The target is a copper chaperone from Rhodobacterales.

Target sequence: MITFNVPEMNCGHCTAKIAQSVQQTDPTALLSFDLTSRQVEIDSADDGDVLLSAIKLAGFEATPA

Starting nanobody, numbered sequentially along its chain: EVQLVESGGGLVQPGGSLTLSCAASGSTFSNYRMAWYRQAPGKKRELVAGITTDGSARYMDSVKGRFTISRDNAKNSVYLQMNSLRAEDTAVYYCAAQSIADPTLRYWGQGTLVTVSS

Predicted starting complex, target first:
Amino acid sequence: MITFNVPEMNCGHCTAKIAQSVQQTDPTALLSFDLTSRQVEIDSADDGDVLLSAIKLAGFEATPA
Amino acid sequence: EVQLVESGGGLVQPGGSLTLSCAASGSTFSNYRMAWYRQAPGKKRELVAGITTDGSARYMDSVKGRFTISRDNAKNSVYLQMNSLRAEDTAVYYCAAQSIADPTLRYWGQGTLVTVSS
Repeated sequence: MITFNVPEMNCGHCTAKIAQSVQQTDPTALLSFDLTSRQVEIDSADDGDVLLSAIKLAGFEATPA
Repeated sequence: EVQLVESGGGLVQPGGSLTLSCAASGSTFSNYRMAWYRQAPGKKRELVAGITTDGSARYMDSVKGRFTISRDNAKNSVYLQMNSLRAEDTAVYYCAAQSIADPTLRYWGQGTLVTVSS
């Protein structure tokens, strides 16, 4: 499980875009979102660098939490 | 909504094998990504293996080559074949599901204990 801060993640459209990008990278990935803290938790066989790139490809700035 | 029930845990010697099962009910199982997690005493719950709706599987490095995840959508079940078990594989194993239609919700079983000890 790797957690990212995503300050611009504020709605269901944002979470859907992030999920789509991450799951295109790892179709087996499972995600949890917290819109209050603006955090996403990702369980994946891929490394954090790969997952961070997927969030950025969805159009969001992100930093490891 | 989906309900998950794990079974198949037990006591096994190092080098042994076990098959875990997870039966799903309450919803269309074929629409769910499935995964196995484990939690050893005093440690965080960790991903072990995941499987897509159509059966493509990925594994964490710690279990790759020893564990196999599979699914049978007709039986609403997901399985974890564990071979070459080691003491460090001792944990409560959890089945998890996440719908492809709603990536904000994750469902958990109650867990099944696997003990690998001489």

Every statement about binding here comes from a prediction, with structures and outcomes alike computed rather than measured.

## Mutant 1: T52S/P103L

The T52S/P103L mutant is predicted to gain affinity over the starting design. In CDR2, T52 rests against target P27 and T28, and the smaller serine keeps only P27. In CDR3, P103 touches target A19, whereas leucine reaches target F33. Binder R58 adds a hydrogen bond to the backbone of target T25 and leaves target A45, while binder A35 loses target L30.

Leucine against an aromatic ring is a plausible source of the gain, but neither replacement is tested alone. Both carry forward, and this mutant becomes the reference, the best design so far.

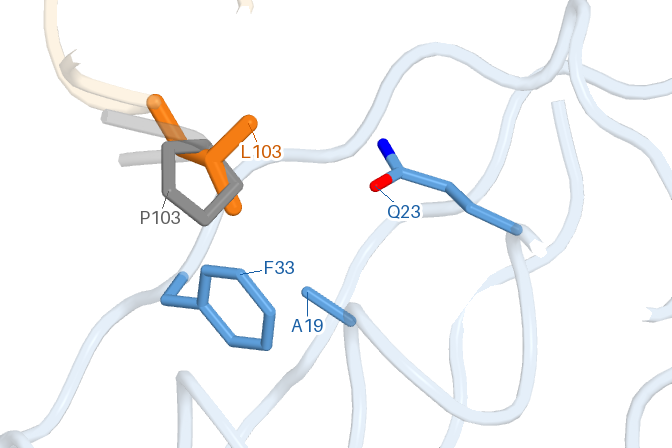
P103L beside target A19, Q23 and F33, with the old side chain gray, the new one orange and target residues blue. Each close-up shows one of several predicted models, with close polar atoms joined by dashes; the text follows the consensus of the predictions, so the two can differ.

## Mutant 2: R58Q

R58Q destabilizes the modelled complex relative to the reference. The CDR2 arginine lies along a target loop, touching D26 and T28, hydrogen bonding to the T25 backbone and forming salt bridges with D26 and D46. Glutamine only rests against target T28 and A45. The likely cost is the loss of positive charge beside the aspartates, and R58 stays.

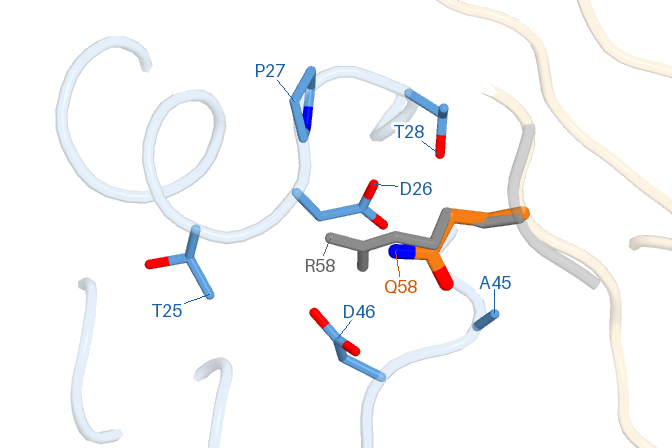
R58Q with target T25, D26, T28, A45 and D46.

## Mutant 3: G50W/R58H/Y59W

The G50W/R58H/Y59W mutant loses a great deal of predicted affinity and is dropped. In the reference, CDR2 residues G50 and Y59 only graze target T28 and A45, respectively. The mutant cannot be placed reliably on the target, so its contacts are unknown. Tryptophan may not fit where glycine sat, and a mostly neutral histidine is a poor substitute for the charge of R58, but the effects cannot be separated.

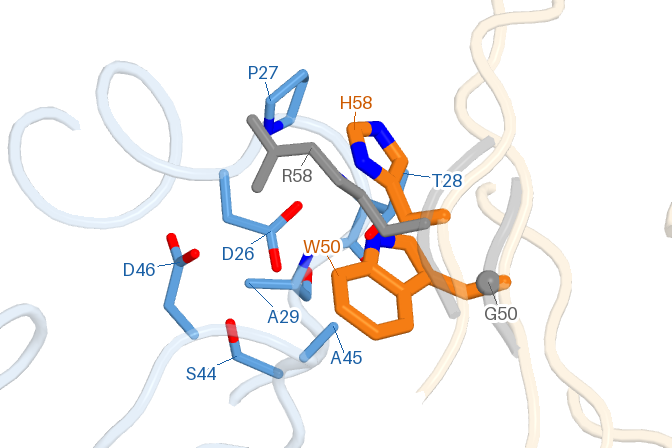
R58H and G50W laid onto the reference pose, near target D26, T28, A45 and D46.

## Mutant 4: R58K/Q98D

R58K/Q98D is expected to bind far more weakly than the reference, which stands. Q98, in CDR3, lies against target L30 and hydrogen bonds to the backbone of target L31. No dependable pose emerges for the mutant. Since lysine preserves the charge at position 58, suspicion falls on aspartate, which is shorter than glutamine and would bring a negative charge next to a hydrophobic side chain.

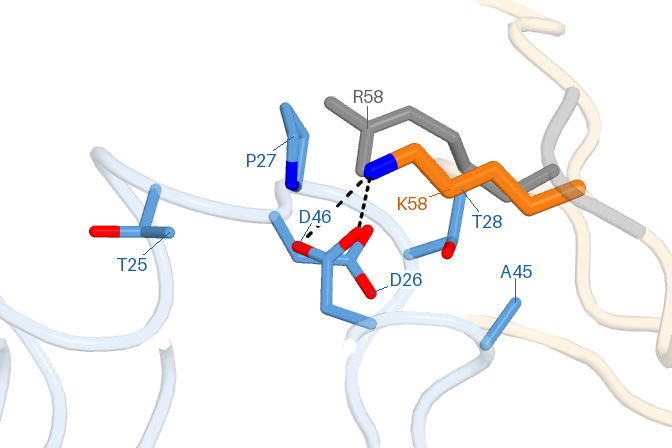
R58K among target T25, D26, T28 and D46.

## Mutant 5: A57L/L103K

The computed outcome of A57L/L103K is a less stable complex, and neither replacement is kept. CDR2 position 57 skims target T28 as either alanine or leucine. Lysine at 103 gives up target F33 for A19. Binder S52 picks up target T28, but binder R58 loses its salt bridge to target D46. Either the lost aromatic contact or the lost charge pair could account for the decline.

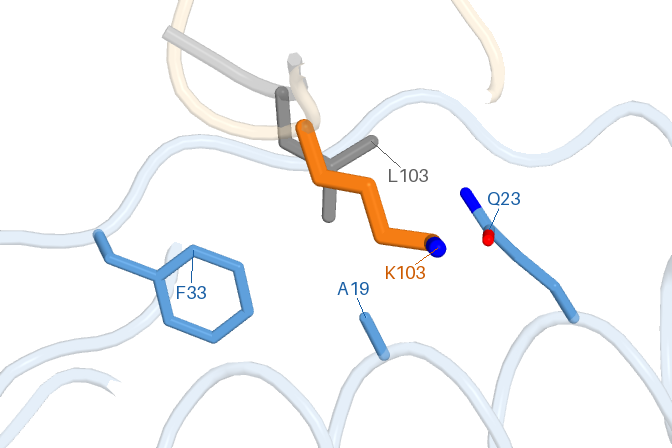
L103K with target A19, Q23 and F33.

## Mutant 6: G50R/A57L

The G50R/A57L mutant loses much of its predicted affinity and is set aside. Both CDR2 positions sit at the edge of contact with target T28 in the reference, and the mutant's placement is too uncertain to read. A57L still allows a defined pose in mutant 5, which suggests that the long arginine in place of glycine is the larger problem.

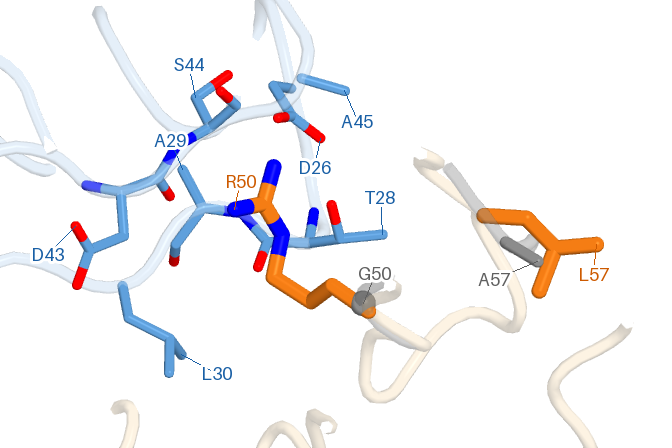
G50R and A57L laid onto the reference pose, near target T28, L30, D43 and A45.

## Mutant 7: S56V

The S56V mutant is predicted to keep about the affinity of the reference. Serine at this CDR2 position hardly reaches target T28, while valine settles against target P27. A small hydrophobic group suits the proline ring, but the contact may be too peripheral to matter. The reference retains S56.

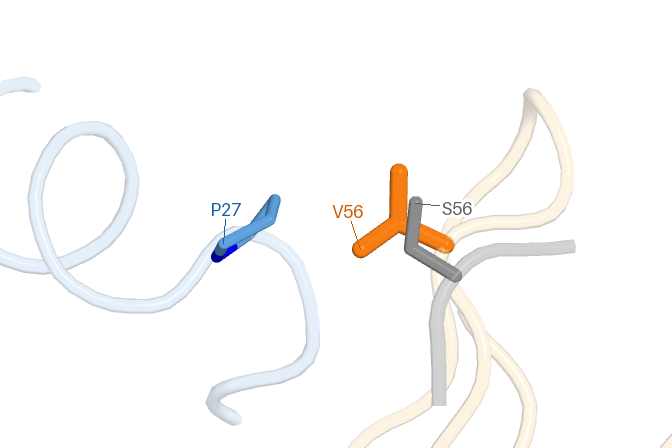
S56V next to target P27.

## Mutant 8: R58Q/Q98F

R58Q/Q98F strongly destabilizes the modelled complex and is not carried forward. There is no trustworthy pose to inspect. R58Q alone is already unfavorable, and the steeper fall here points to an added cost from Q98F. Phenylalanine could in principle suit target L30, but it is bulkier than glutamine and its side chain cannot hydrogen bond to the backbone of target L31.

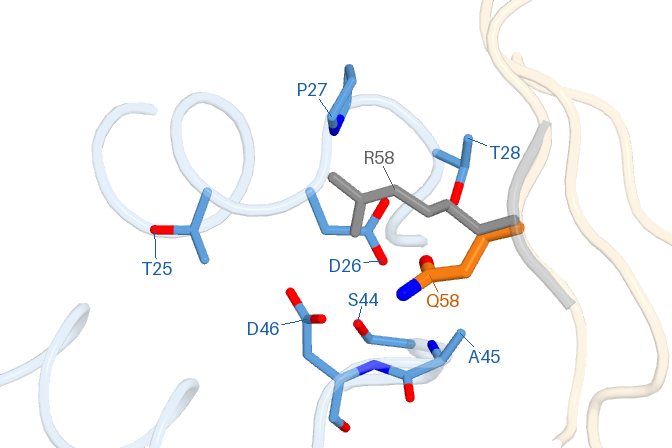
R58Q laid onto the reference pose, with target D26, T28, A45 and D46.

## Mutant 9: S52Y/Q98L

The S52Y/Q98L mutant suffers a large loss of predicted affinity, so the reference holds. Its binding geometry is unresolved, leaving only inference. Tyrosine may crowd the spot where S52 meets target P27, and leucine lacks the amide that Q98 can offer the backbone of target L31. Either replacement could be responsible.

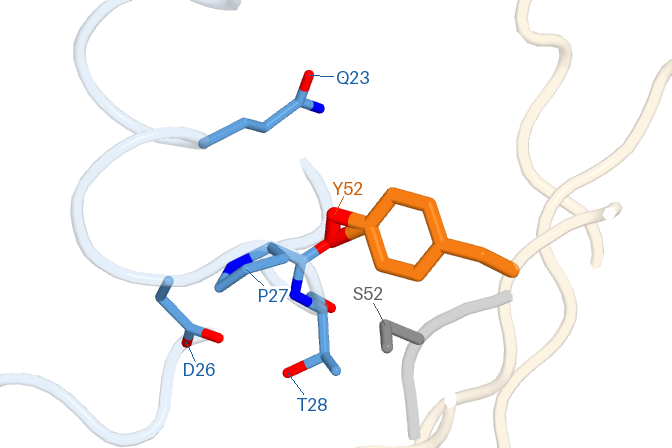
S52Y near target Q23, D26, P27 and T28.

## Mutant 10: R58N/R106S

R58N/R106S is expected to lose affinity and is discarded. Asparagine at 58 hydrogen bonds to target D26 and touches T28 and A45, but forms no salt bridge. In CDR3, R106 lies on target L30, hydrogen bonds to the L31 backbone and S32, and pairs with D43, while serine holds no lasting contact. Both replacements remove positive charge facing acidic target residues, which probably explains the loss.

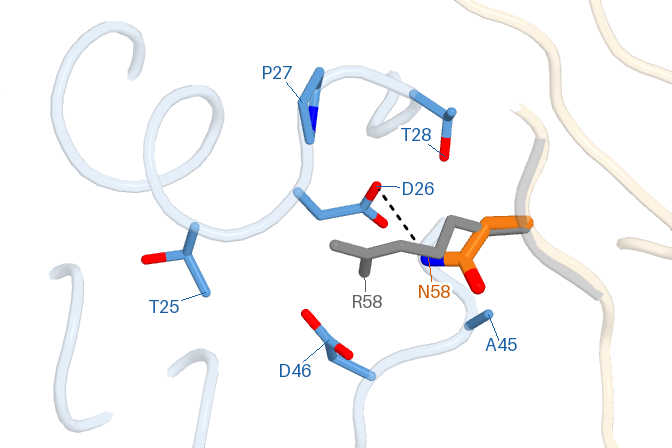
R58N with target D26, T28, A45 and D46.

## Mutant 11: G50S/S52T

The computed outcome of G50S/S52T is a much less stable complex, and the reference is unchanged. Serine at 50 hydrogen bonds to target T28, and the restored threonine at 52 touches T28 as well as P27. Binder R58 gains target A45, binder L103 gains target A19 and Q23, and binder R33 stops packing against Q23.

The contacts, mostly gains, do not explain so large a loss. Crowding around target T28 is one possibility, since both replacements add atoms there.

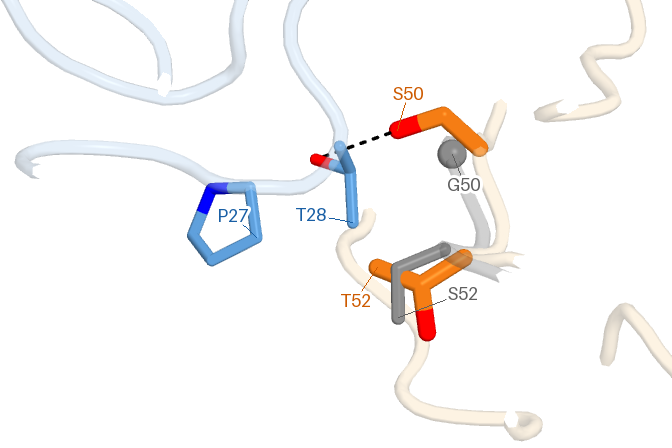
S52T and G50S beside target P27 and T28.

## Mutant 12: A57L/R106L

The A57L/R106L mutant loses predicted affinity and is not kept. Leucine at 57 again only brushes target T28. Leucine at 106 retains none of the arginine's contacts with target L30, L31, S32 and D43, suggesting that this site needs reach and a charged tip. Binder S52 and S56 gain contact with target T28 and P27, respectively, but binder R58 loses its salt bridge to target D46.

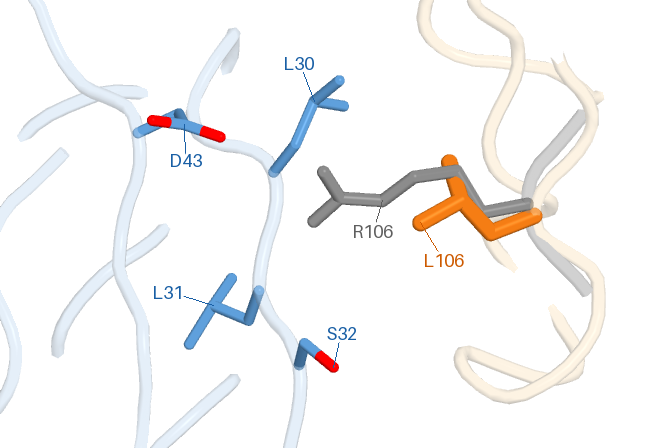
R106L with target L30, L31, S32 and D43.

## Mutant 13: R106K

The R106K mutant is predicted to bind more tightly and becomes the reference. Lysine keeps the contact with target L30, the hydrogen bond to S32 and the salt bridge to D43. It gives up the hydrogen bond to the target L31 backbone and adds a salt bridge to target E41. Its compact charged tip appears better placed to serve these neighboring acids together.

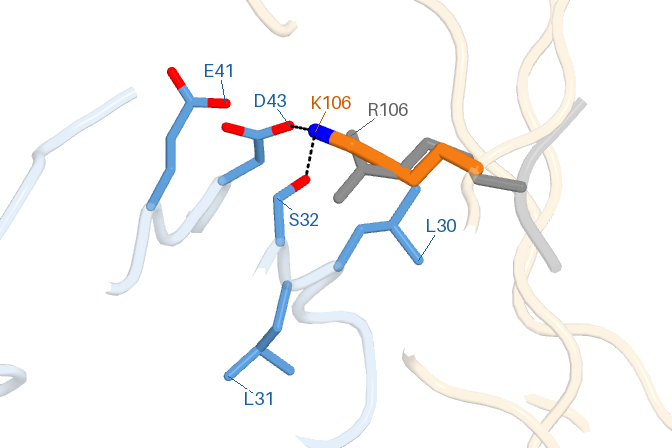
R106K with target L30, L31, S32, E41 and D43.

## Mutant 14: I51R/R58H

I51R/R58H greatly destabilizes the modelled complex and is dropped, with no reliable pose to show new contacts. I51, in CDR2, has only marginal contact with target T28. This residue usually points into a nanobody's core, so arginine may disturb the fold. Histidine at 58 probably also weakens the pairing with target D26 and D46.

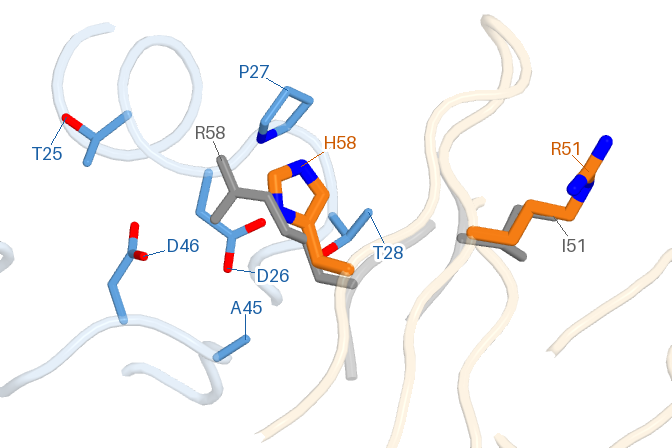
R58H and I51R near target T25, D26, T28 and D46.

## Mutant 15: R58K

The R58K mutant gains predicted affinity and is the new reference. Lysine still lies against target D26 and T28 and forms salt bridges with D26 and D46, losing only the hydrogen bond to the T25 backbone. Charge therefore seems to matter more than that bond, although no new contact explains the gain. The result also points to Q98D as the liability in mutant 4, with the caveat that position 106 now differs.

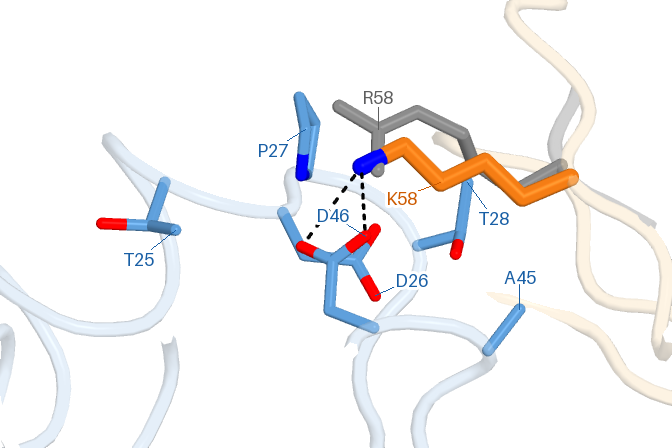
R58K beside target T25, D26, T28 and D46.

## Mutant 16: R33H

R33H is expected to weaken binding sharply, so R33 stays. This CDR1 arginine lies against target Q23 and L30 and hydrogen bonds to Q23 and the P27 backbone. Histidine keeps only the backbone bond, apparently too short to span the site.

The effect spreads: binder K106 loses target L30 and E41, and binder Y37 loses target M1. New contacts from binder L47, K58 and L103 to target D43, A45 and A19, respectively, do not compensate.

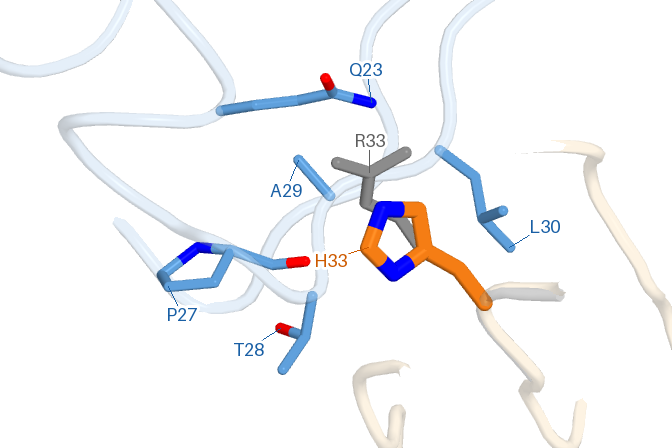
R33H with target Q23, P27 and L30.

## Mutant 17: N31L/S56I

N31L/S56I leaves the computed stability of the complex about unchanged, and neither replacement is adopted. Binder position 31, in CDR1, makes no persistent contact as asparagine or leucine. Isoleucine at 56 trades a glancing approach to target T28 for contact with P27, much as valine does, again without evident benefit.

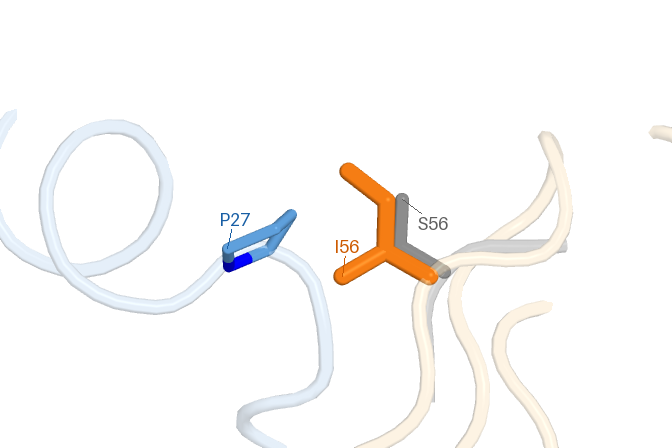
S56I next to target P27.

## Mutant 18: M34V/S56I/L105R

The M34V/S56I/L105R mutant gains predicted affinity, and all three replacements enter the reference. Isoleucine at 56 again meets target P27. Position 34 in CDR1 and position 105 in CDR3 have no stable contact with the target before or after. In the binder framework, L47 gains target D43 and Y37 loses target L30.

Since S56I brings no clear gain in mutant 17, M34V or L105R may help indirectly, perhaps by adjusting the loops or adding positive charge toward an acidic target. No mutant isolates either, and the contacts do not settle the cause.

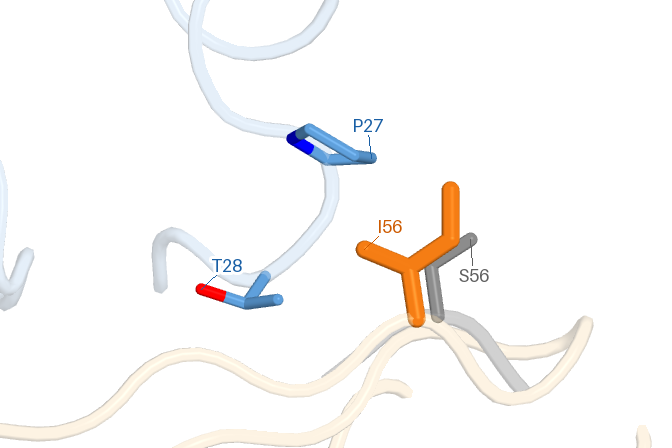
S56I with target P27 and T28.

## The resulting design and what the target favors

Mutant 18 is the best design overall. It carries M34V/T52S/S56I/R58K/P103L/L105R/R106K, has a confidently modelled interface, and is predicted to bind far better than the starting nanobody.

Final sequence: EVQLVESGGGLVQPGGSLTLSCAASGSTFSNYRVAWYRQAPGKKRELVAGISTDGIAKYMDSVKGRFTISRDNAKNSVYLQMNSLRAEDTAVYYCAAQSIADLTRKYWGQGTLVTVSS

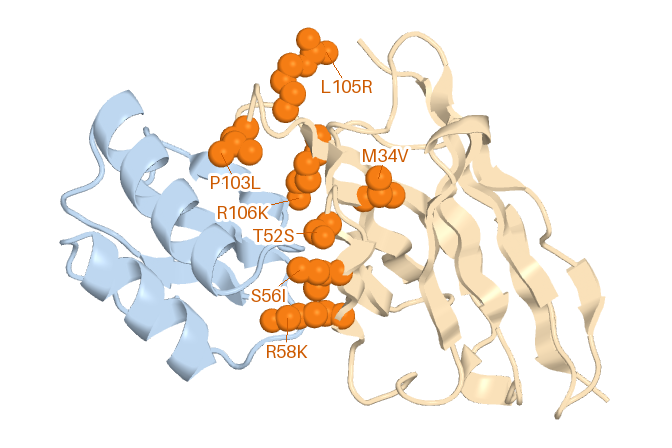
The whole final complex, with the target pale blue, the binder pale orange and side chains that differ from the start as orange spheres.

The predictions favor long, positively charged side chains at three binder positions. Position 58 pairs with target D26 and D46, and position 106 with target E41 and D43. At each, a single replacement shows lysine outperforming arginine. At position 33, arginine spans target Q23, P27 and L30 and does far better than histidine.

Binder Q98, against target L30 and the L31 backbone, is worth keeping, as are G50 and a small residue at 52 beside target P27 and T28. Every mutant that alters 50 or 98, or enlarges S52, fares far worse in prediction, though each carries other replacements too. Framework residues Y37, L47 and M60 cover target M1 and D43 to A45, and binder A35 touches target L30, but none of these is tested.

Position 56 accepts a branched hydrophobic residue. Leucine at 103 is a reasonable choice, although its contact with target F33 is absent from the final interface. The predictions argue against removing the charge at 58 or 106, shortening R33 and adding bulk at 50 or 52, and they give little reward to extra contacts for their own sake.